Mutating a nanobody against lysozyme

The target is lysozyme: MKYRKEDFINKLIAHEGLRLQVYQDSLGIDTIGIGRNLEDRGITKEELEWMDIPNMAIVHTEGITEADAMYLAQNDVQIVEEELVRAHPCVDKLDNVRQLVLMDMAFNMGVPRLCKFKKMWNAIHNEDYANAAKEMLDSRWANQVKSRSTKLANAMHNGEF

The starting nanobody, numbered sequentially along its chain, is: QVQLVESGGGLVQAGGSLRLSCAASGSIFSIKQMGWYRQAPGKQRDFLAVINRKGFTDYADSVKGRFTISRDNAKNTAYLQMNSLKVEDTAVYYCAAHRLGGGPTTYWGQGTQVTVSS

The predicted pose of the binder on its target:
């Protein structure tokens, strides 16, 4: 990937917040740090070891440090990057702007839902970014996020924010 | 409480190196990580590097491969070795200590200026 992870994480903090104690998101899902979902696997055994936290009970009672939150966010970005490039290898060859657009969408809806944008992906594969942007806007996601979708589609089309 | 004292800042030419030190004192037994952050004028404070008690590290992409964090547990001191310095590395560099216990707390040093000239 050609973008800086810290720049993307700073954007995530602006949208998601930075929370050092467990809270419930708008859907009632236990969340911590920079949007880390705790409902599924939560925090992995390897992550708890790095953070020197013995179990999830301590996370729920004590929270995590700011350094822990950054570590978890960097792991989340790495996982999404790997999933996205595995599903669509062309992503790794895109410019940094279009990579950031796709990462933003992936964090918003998840990689599986983003992969269902088949016409958008076909357009990207053929370097037809005008049509990719049109297909982004022709979606339920675009109706849900409104002006955010227009901003991202323009960046996909033009290769700049 | 925890007190942090940074040292080693200054003026350096692009391509040069600097080593920052951060000595921790006070109630240090509860510190989980020590880290380095920086803030350039008009920008928000950015994460750079962190090291935990076991020596596990993490780095921001912008400094990975150029900066190395280390610690001396006997001295309760963290170090930031900065190599291949660039003009955009110019900032105030802050040491941080992160603790957990009665909730999360971050302690900050006073900051040390690093200026990289072309």
């Amino acid at each position: 990937m050609k973008y800086r992870k810290e720049d993307f994480i700073n954007k995530l903090i602006a949208h998601e917040g930075l929370r050092l104690q467990v809270y419930q998101d708008s859907l009632g899902i236990d969340t911590i740090g920079i949007g880390r979902n705790l409902e599924d696997r939560g925090i992995t055994k390897e992550e708890l070891e790095w953070m020197d936290i013995p179990n999830m009970a301590i996370v729920h009672t004590e929270g995590i440090t700011e350094a822990d939150a950054m570590y978890l966010a960097q792991n989340d970005v790495q996982i999404v990057e790997e999933e996205l490039v595995r599903a669509h290898p062309c992503v790794d060859k895109l410019d940094n702007v279009r990579q950031l657009v796709l990462m933003d969408m992936a964090f918003n809806m998840g990689v599986p839902r983003l992969c269902k944008f088949k016409k958008m992906w076909n357009a990207i594969h053929n370097e037809d970014y005008a049509n990719a942007a049109k297909e982004m806007l022709d979606s339920r996601w675009a109706n849900q996020v409104k002006s955010r979708s227009t901003k991202l589609a323009n960046a996909m089309h033009n290769g700049e924010f | 409480q925890v007190q942090l004292v940074e040292s080693g800042g200054g003026l350096v030419q692009a391509g040069g190196s600097l080593r920052l030190s951060c000595a921790a004192s006070g109630s240090i037994f509860s510190i989980k990580q020590m880290g380095w952050y920086r803030q350039a004028p008009g920008k928000q404070r950015d994460f750079l590097a962190v090291i935990n008690r076991k020596g596990f590290t993490d780095y921001a992409d912008s400094v990975k491969g150029r900066f190395t964090i280390s610690r001396d547990n006997a001295k309760n001191t963290a170090y930031l070795q900065m190599n291949s310095l660039k003009v955009e590395d110019t900032a105030v560099y802050y040491c941080a200590a992160h603790r957990l216990g009665g909730g999360p707390t971050t302690y900050w040093g006073q900051g040390t200026q690093v200026t990289v000239s072309s």

All the structures and outcomes here are predictions from a model, and none has been checked by experiment.

1. We take the starting nanobody as our template and change Asp58 to Trp in CDR2, where the aspartate only grazes the target's Trp50, Tyr71 and Gln74. Predicted binding is reduced, so we keep the template. The tryptophan lies against lysozyme's Glu6, Ile9, Met70 and Gln74 and hydrogen bonds to Asn10. However, the binder's Phe47 loses the target's Met70, and the binder's Leu100 loses the target's Glu62 and Gly63. Making room for so large a ring probably shifts the rest of the interface.

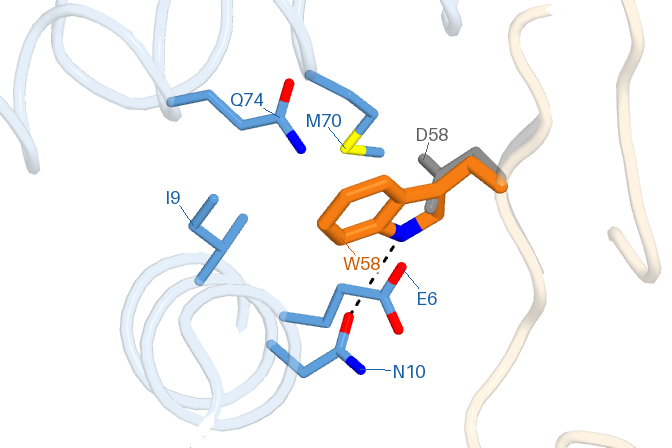
Asp58 to Trp, with the old binder laid onto the new pose, shows the old side chain in gray, the new in orange, and target residues Glu6, Ile9, Asn10, Met70 and Gln74 in blue. Dashes in these pictures mark polar contacts in a single prediction; the text counts only contacts that most of the models share.

2. This candidate combines Asn52 to Met in CDR2 with Leu100 to Phe in CDR3. The asparagine hydrogen bonds to the backbone of lysozyme's Trp50, and the leucine rests on lysozyme's Ile53, Glu62, Gly63 and Ile64. The result is expected to be a much weaker binder. It has no reliable modelled pose, so we cannot read off new contacts. The lost polar group, the added bulk or both could be responsible.

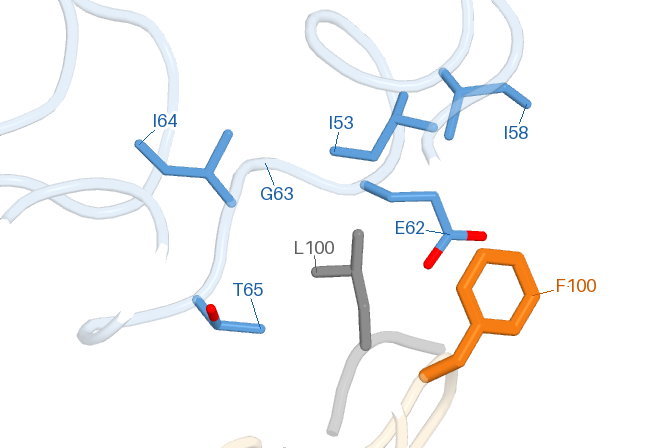
Leu100 to Phe is laid onto the earlier pose, near target residues Ile53, Ile58 and Glu62 through Thr65.

3. Now we change Gly101 to Asp in CDR3, where the backbone hydrogen bonds to the target's Glu62. This candidate is far inferior by the score, and its placement is uncertain. In this template, the loop may struggle to fit a side chain, or may hold the new negative charge too near the glutamate. Both explanations are tentative.

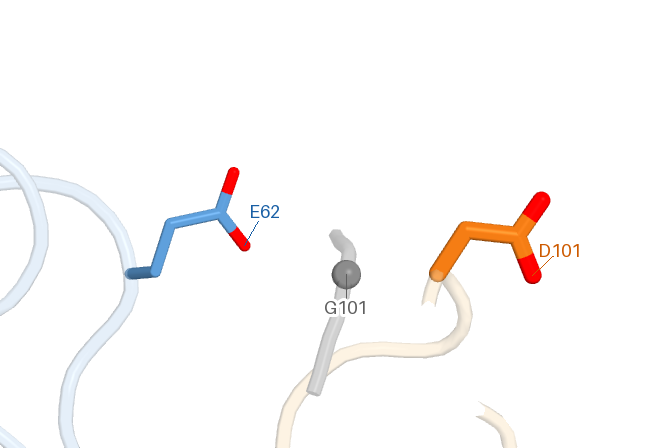
Gly101 to Asp is laid onto the earlier pose, beside the target's Glu62.

4. Here we make Leu100 to Phe alone, replacing the side chain that sits on lysozyme's Ile53 and Glu62 through Ile64. The mutation is predicted to destabilize the complex severely, and no dependable pose emerges. It is thus harmful even without Met52. A rigid, flat ring probably fits this loop surface less well than a smaller, branched chain.

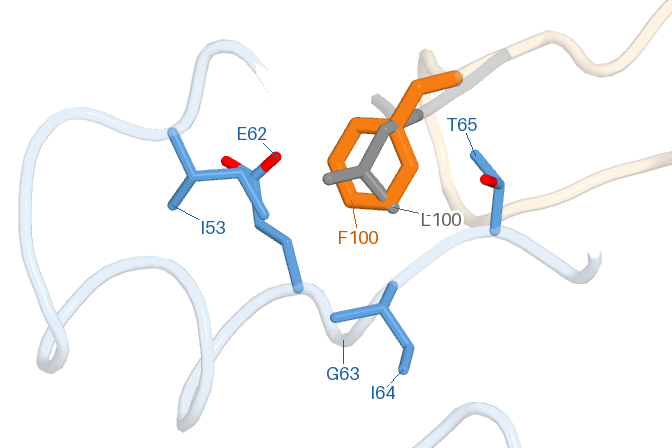
Leu100 to Phe appears with target residues Ile53 and Glu62 through Thr65.

5. We pair His98 to Leu with Leu100 to Asn, both in CDR3. The histidine touches the target's Thr65 and Ala67, next to the loop that Leu100 covers. Predicted binding is greatly reduced, and the new contacts are unknown. A polar asparagine may be a poor substitute for leucine's hydrophobic packing, but we cannot separate the two mutations.

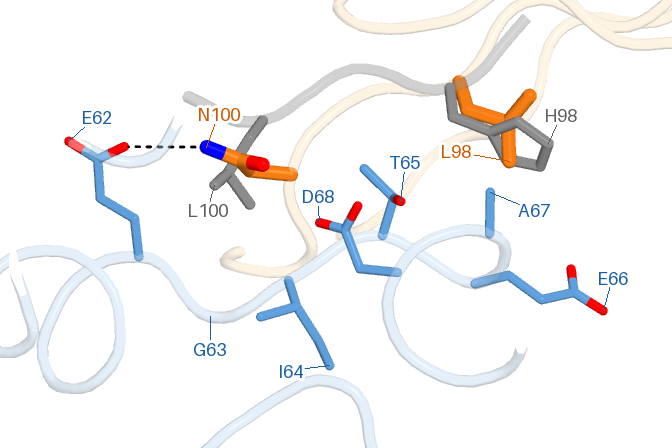
His98 to Leu and Leu100 to Asn appear with target residues Glu62 through Asp68.

6. Next come Val50 to Tyr in CDR2 and Pro104 to Asn in CDR3. The valine meets lysozyme's Trp50, and the proline meets lysozyme's Leu20 and Gln21. This is expected to be a far weaker binder, and the model cannot place it with confidence. Tyrosine might crowd the tryptophan, or removing proline might loosen CDR3.

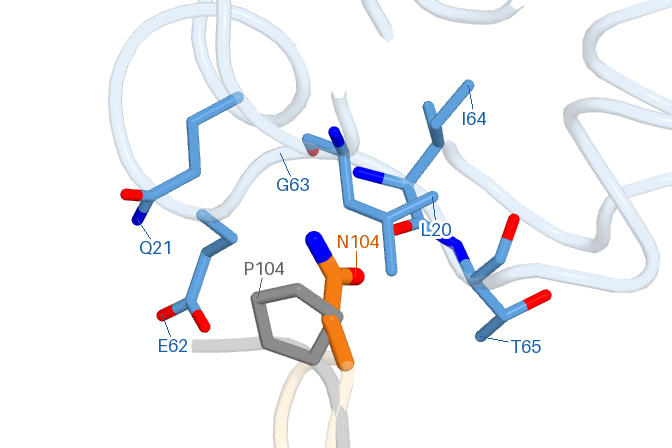
Pro104 to Asn is laid onto the earlier pose, near target residues Leu20, Gln21 and Glu62 through Thr65.

7. In CDR1, we change Lys32 to Ile. The lysine forms a salt bridge with the target's Asp68, hydrogen bonds to its Met51 backbone and leans on its Thr65. Predicted binding is sharply reduced. There is no trustworthy structure to inspect, but isoleucine offers neither a charge nor a side-chain hydrogen bond donor, which likely explains the loss.

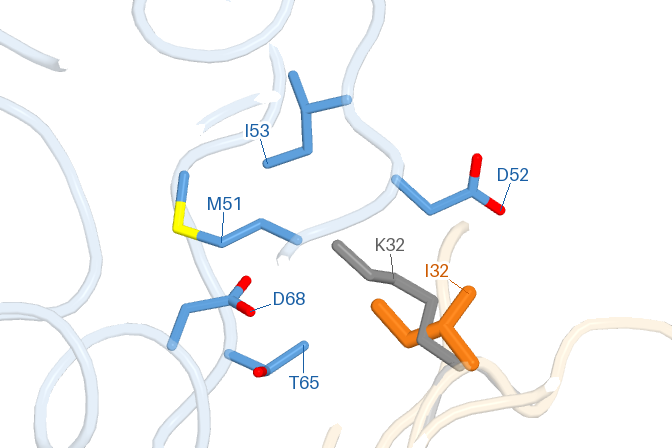
Lys32 to Ile is laid onto the earlier pose, among target residues including Met51, Thr65 and Asp68.

8. We try Pro104 to Arg, at the binder's contact with lysozyme's Leu20 and Gln21. By the score this candidate is much inferior, and its pose is unresolved. Proline's ring restricts the backbone and offers a compact nonpolar surface, and a long, flexible arginine may sacrifice both.

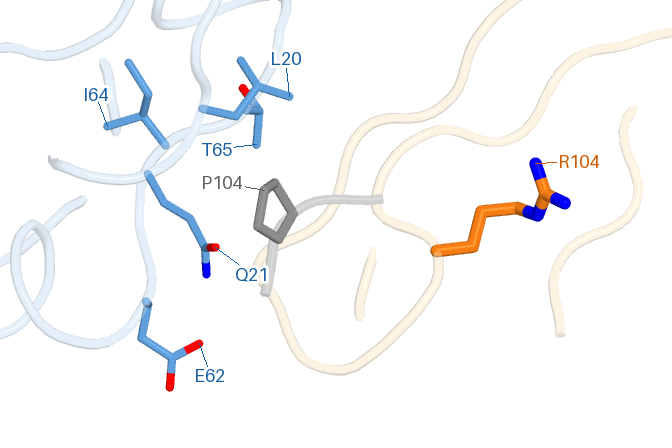
Pro104 to Arg is laid onto the earlier pose, near target residues including Leu20, Gln21 and Glu62.

9. This candidate carries Gln33 to Leu in CDR1 and Gly103 to Tyr in CDR3. The glutamine hydrogen bonds to lysozyme's Thr65 and Asp68 and touches Ala67, while the glycine just brushes lysozyme's Gln21 and Glu62. The pair is predicted to destabilize the complex greatly, leaving no clear pose. Leucine cannot make those hydrogen bonds, although the bulky tyrosine could also be at fault.

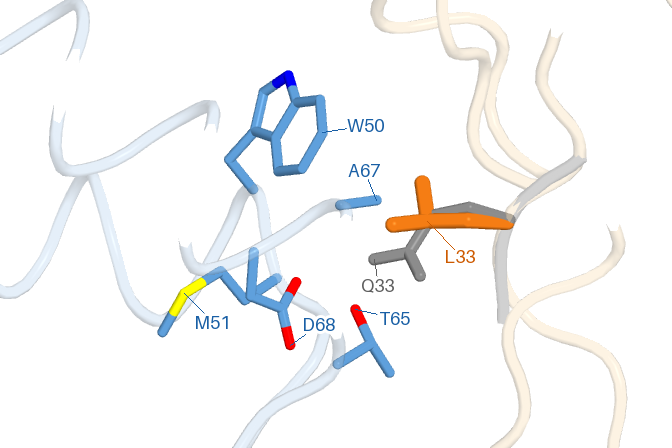
Gln33 to Leu is laid onto the earlier pose, facing target residues including Thr65, Ala67 and Asp68.

10. We change Asn52 to Tyr, replacing the amide that bonds to the backbone of the target's Trp50. The expected result is a much weaker binder, with contacts we cannot assign. Tyrosine can hydrogen bond too, but its hydroxyl probably reaches too far to stand in for the short asparagine.

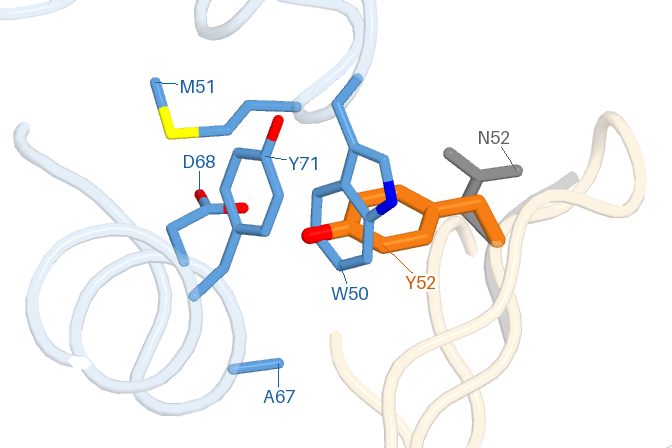
Asn52 to Tyr is laid onto the earlier pose, near target residues including Trp50, Met51 and Tyr71.

11. Now we make Gln33 to Tyr, at the residue that engages lysozyme's Thr65, Ala67 and Asp68. Predicted binding is heavily reduced, with no reliable placement. As a single mutation, this points to the glutamine itself. Its slim amide can both donate and accept hydrogen bonds, in a geometry that a ring is unlikely to reproduce.

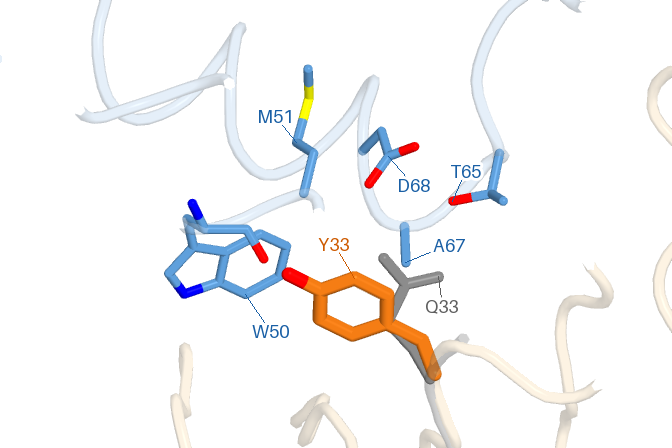
Gln33 to Tyr is laid onto the earlier pose, facing target residues including Thr65, Ala67 and Asp68.

12. Here the mutation is Val50 to Ser, where the binder presses against the target's Trp50. The candidate is far inferior by the score, and its binding mode is uncertain. A small polar serine presumably gives the tryptophan too little nonpolar surface to rest on.

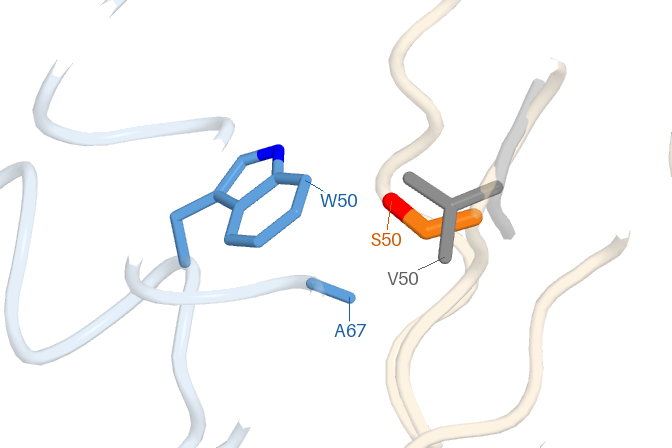
Val50 to Ser appears with the target's Trp50 and Ala67.

13. We change Gly101 to Ser, where the binder's backbone bonds to lysozyme's Glu62. This is predicted to be strongly destabilizing, and the model settles on no convincing pose. Serine is uncharged, so repulsion alone cannot explain both this result and candidate 3. This version of CDR3 may depend on glycine's small size or backbone freedom.

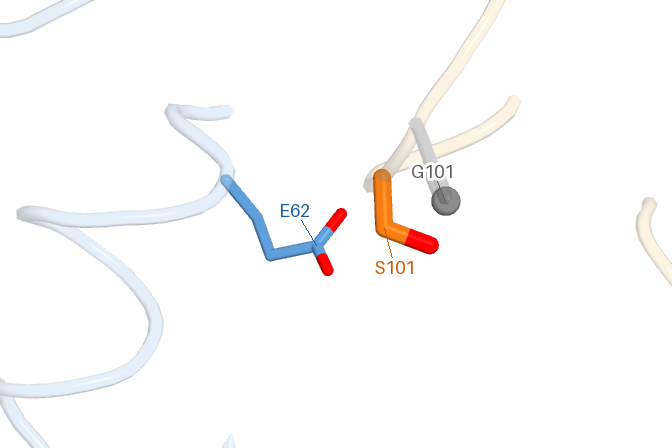
Gly101 to Ser is laid onto the earlier pose, beside the target's Glu62.

14. We combine Asn52 to Met with Phe56 to Leu in CDR2. Both original residues engage the target's Trp50, the first by a hydrogen bond and the second by packing. Predicted binding is greatly reduced, so the template is still the starting sequence. Without a dependable pose, we can only suspect the lost hydrogen bond, the lost aromatic surface or both.

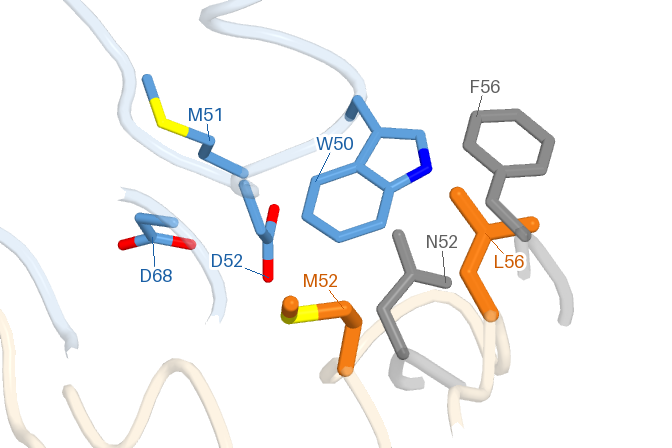
Asn52 to Met and Phe56 to Leu appear with target residues Trp50, Met51, Asp52 and Asp68.

15. This candidate joins His98 to Phe with Gly101 to Asp. The histidine lies against lysozyme's Thr65 and Ala67, and the glycine backbone bonds to lysozyme's Glu62. It is expected to be a stronger binder, and both mutations enter the template. Phe98 keeps the histidine's contacts and adds the target's Glu66, while Asp101 only skims Glu62. Elsewhere, the binder's Gln33 reaches the target's Trp50, and the binder's Arg38 comes near the target's Arg4, a potentially repulsive pairing. Since Asp101 alone fares badly in candidate 3, Phe98 makes the difference, perhaps by seating CDR3 so that glycine is no longer needed. Whether the aspartate now helps or is merely tolerated is unknown.

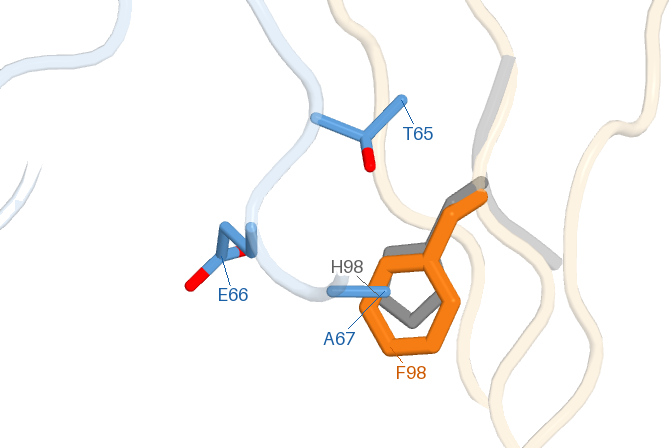
His98 to Phe appears with target residues Thr65, Glu66 and Ala67.

16. On this template we change Asp58 to Leu, where the aspartate makes only glancing contact with the target's Trp50, Tyr71 and Gln74. Predicted binding is greatly improved, and we keep the mutation. Leu58 nestles against lysozyme's Met70, Tyr71 and Gln74. The binder's Val50 gains the target's Ala67, the binder's Leu100 trades the target's Ile53 and Glu62 for Thr65, and the two arginines separate. Leucine probably covers this largely nonpolar helix face without the cost of burying a charge or the bulk of tryptophan, though tryptophan was tried on the earlier template.

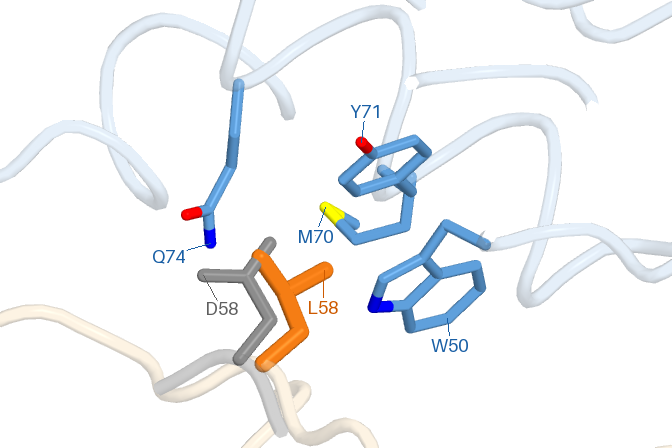
Asp58 to Leu appears with target residues Trp50, Met70, Tyr71 and Gln74.

The best design is candidate 16, which carries Asp58 to Leu, His98 to Phe and Gly101 to Asp. It is far superior to the start by the score, and its interface is modelled with confidence. Its sequence is: QVQLVESGGGLVQAGGSLRLSCAASGSIFSIKQMGWYRQAPGKQRDFLAVINRKGFTLYADSVKGRFTISRDNAKNTAYLQMNSLKVEDTAVYYCAAFRLDGGPTTYWGQGTQVTVSS

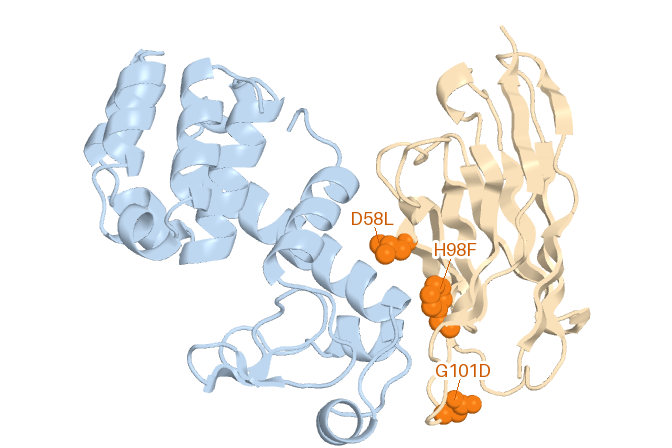
The whole final complex shows the target in pale blue and the binder in pale orange, with side chains that differ from the start as orange spheres.

So what does lysozyme want from a binder? The predictions favor well-fitted hydrophobic side chains along its helix from Glu66 to Gln74: leucine at binder position 58 and phenylalanine at 98, the latter tried only alongside Asp101. They also favor keeping the binder's Val50, and possibly Phe56, against the target's Trp50, and the binder's Leu100 on the target's Gly63 through Thr65.

The favored polar contacts come from a positive Lys32 at the target's Asp68, the Gln33 amide at the target's Thr65 and Asp68, and the short Asn52 at the target's Trp50 backbone. In the final model, the binder's Lys54 also pairs with the target's Asp52, and framework residues Ala60 through Ser62 meet the target's Arg4 through Glu6, but no candidate tests these.

The predictions argue against large rings at binder positions 33, 52, 58 and 100, against a small polar residue at 50, and against replacing Pro104 or changing Gly101 alone. Overall, they favor preserving the polar anchors and adding moderate nonpolar bulk where contact is loose.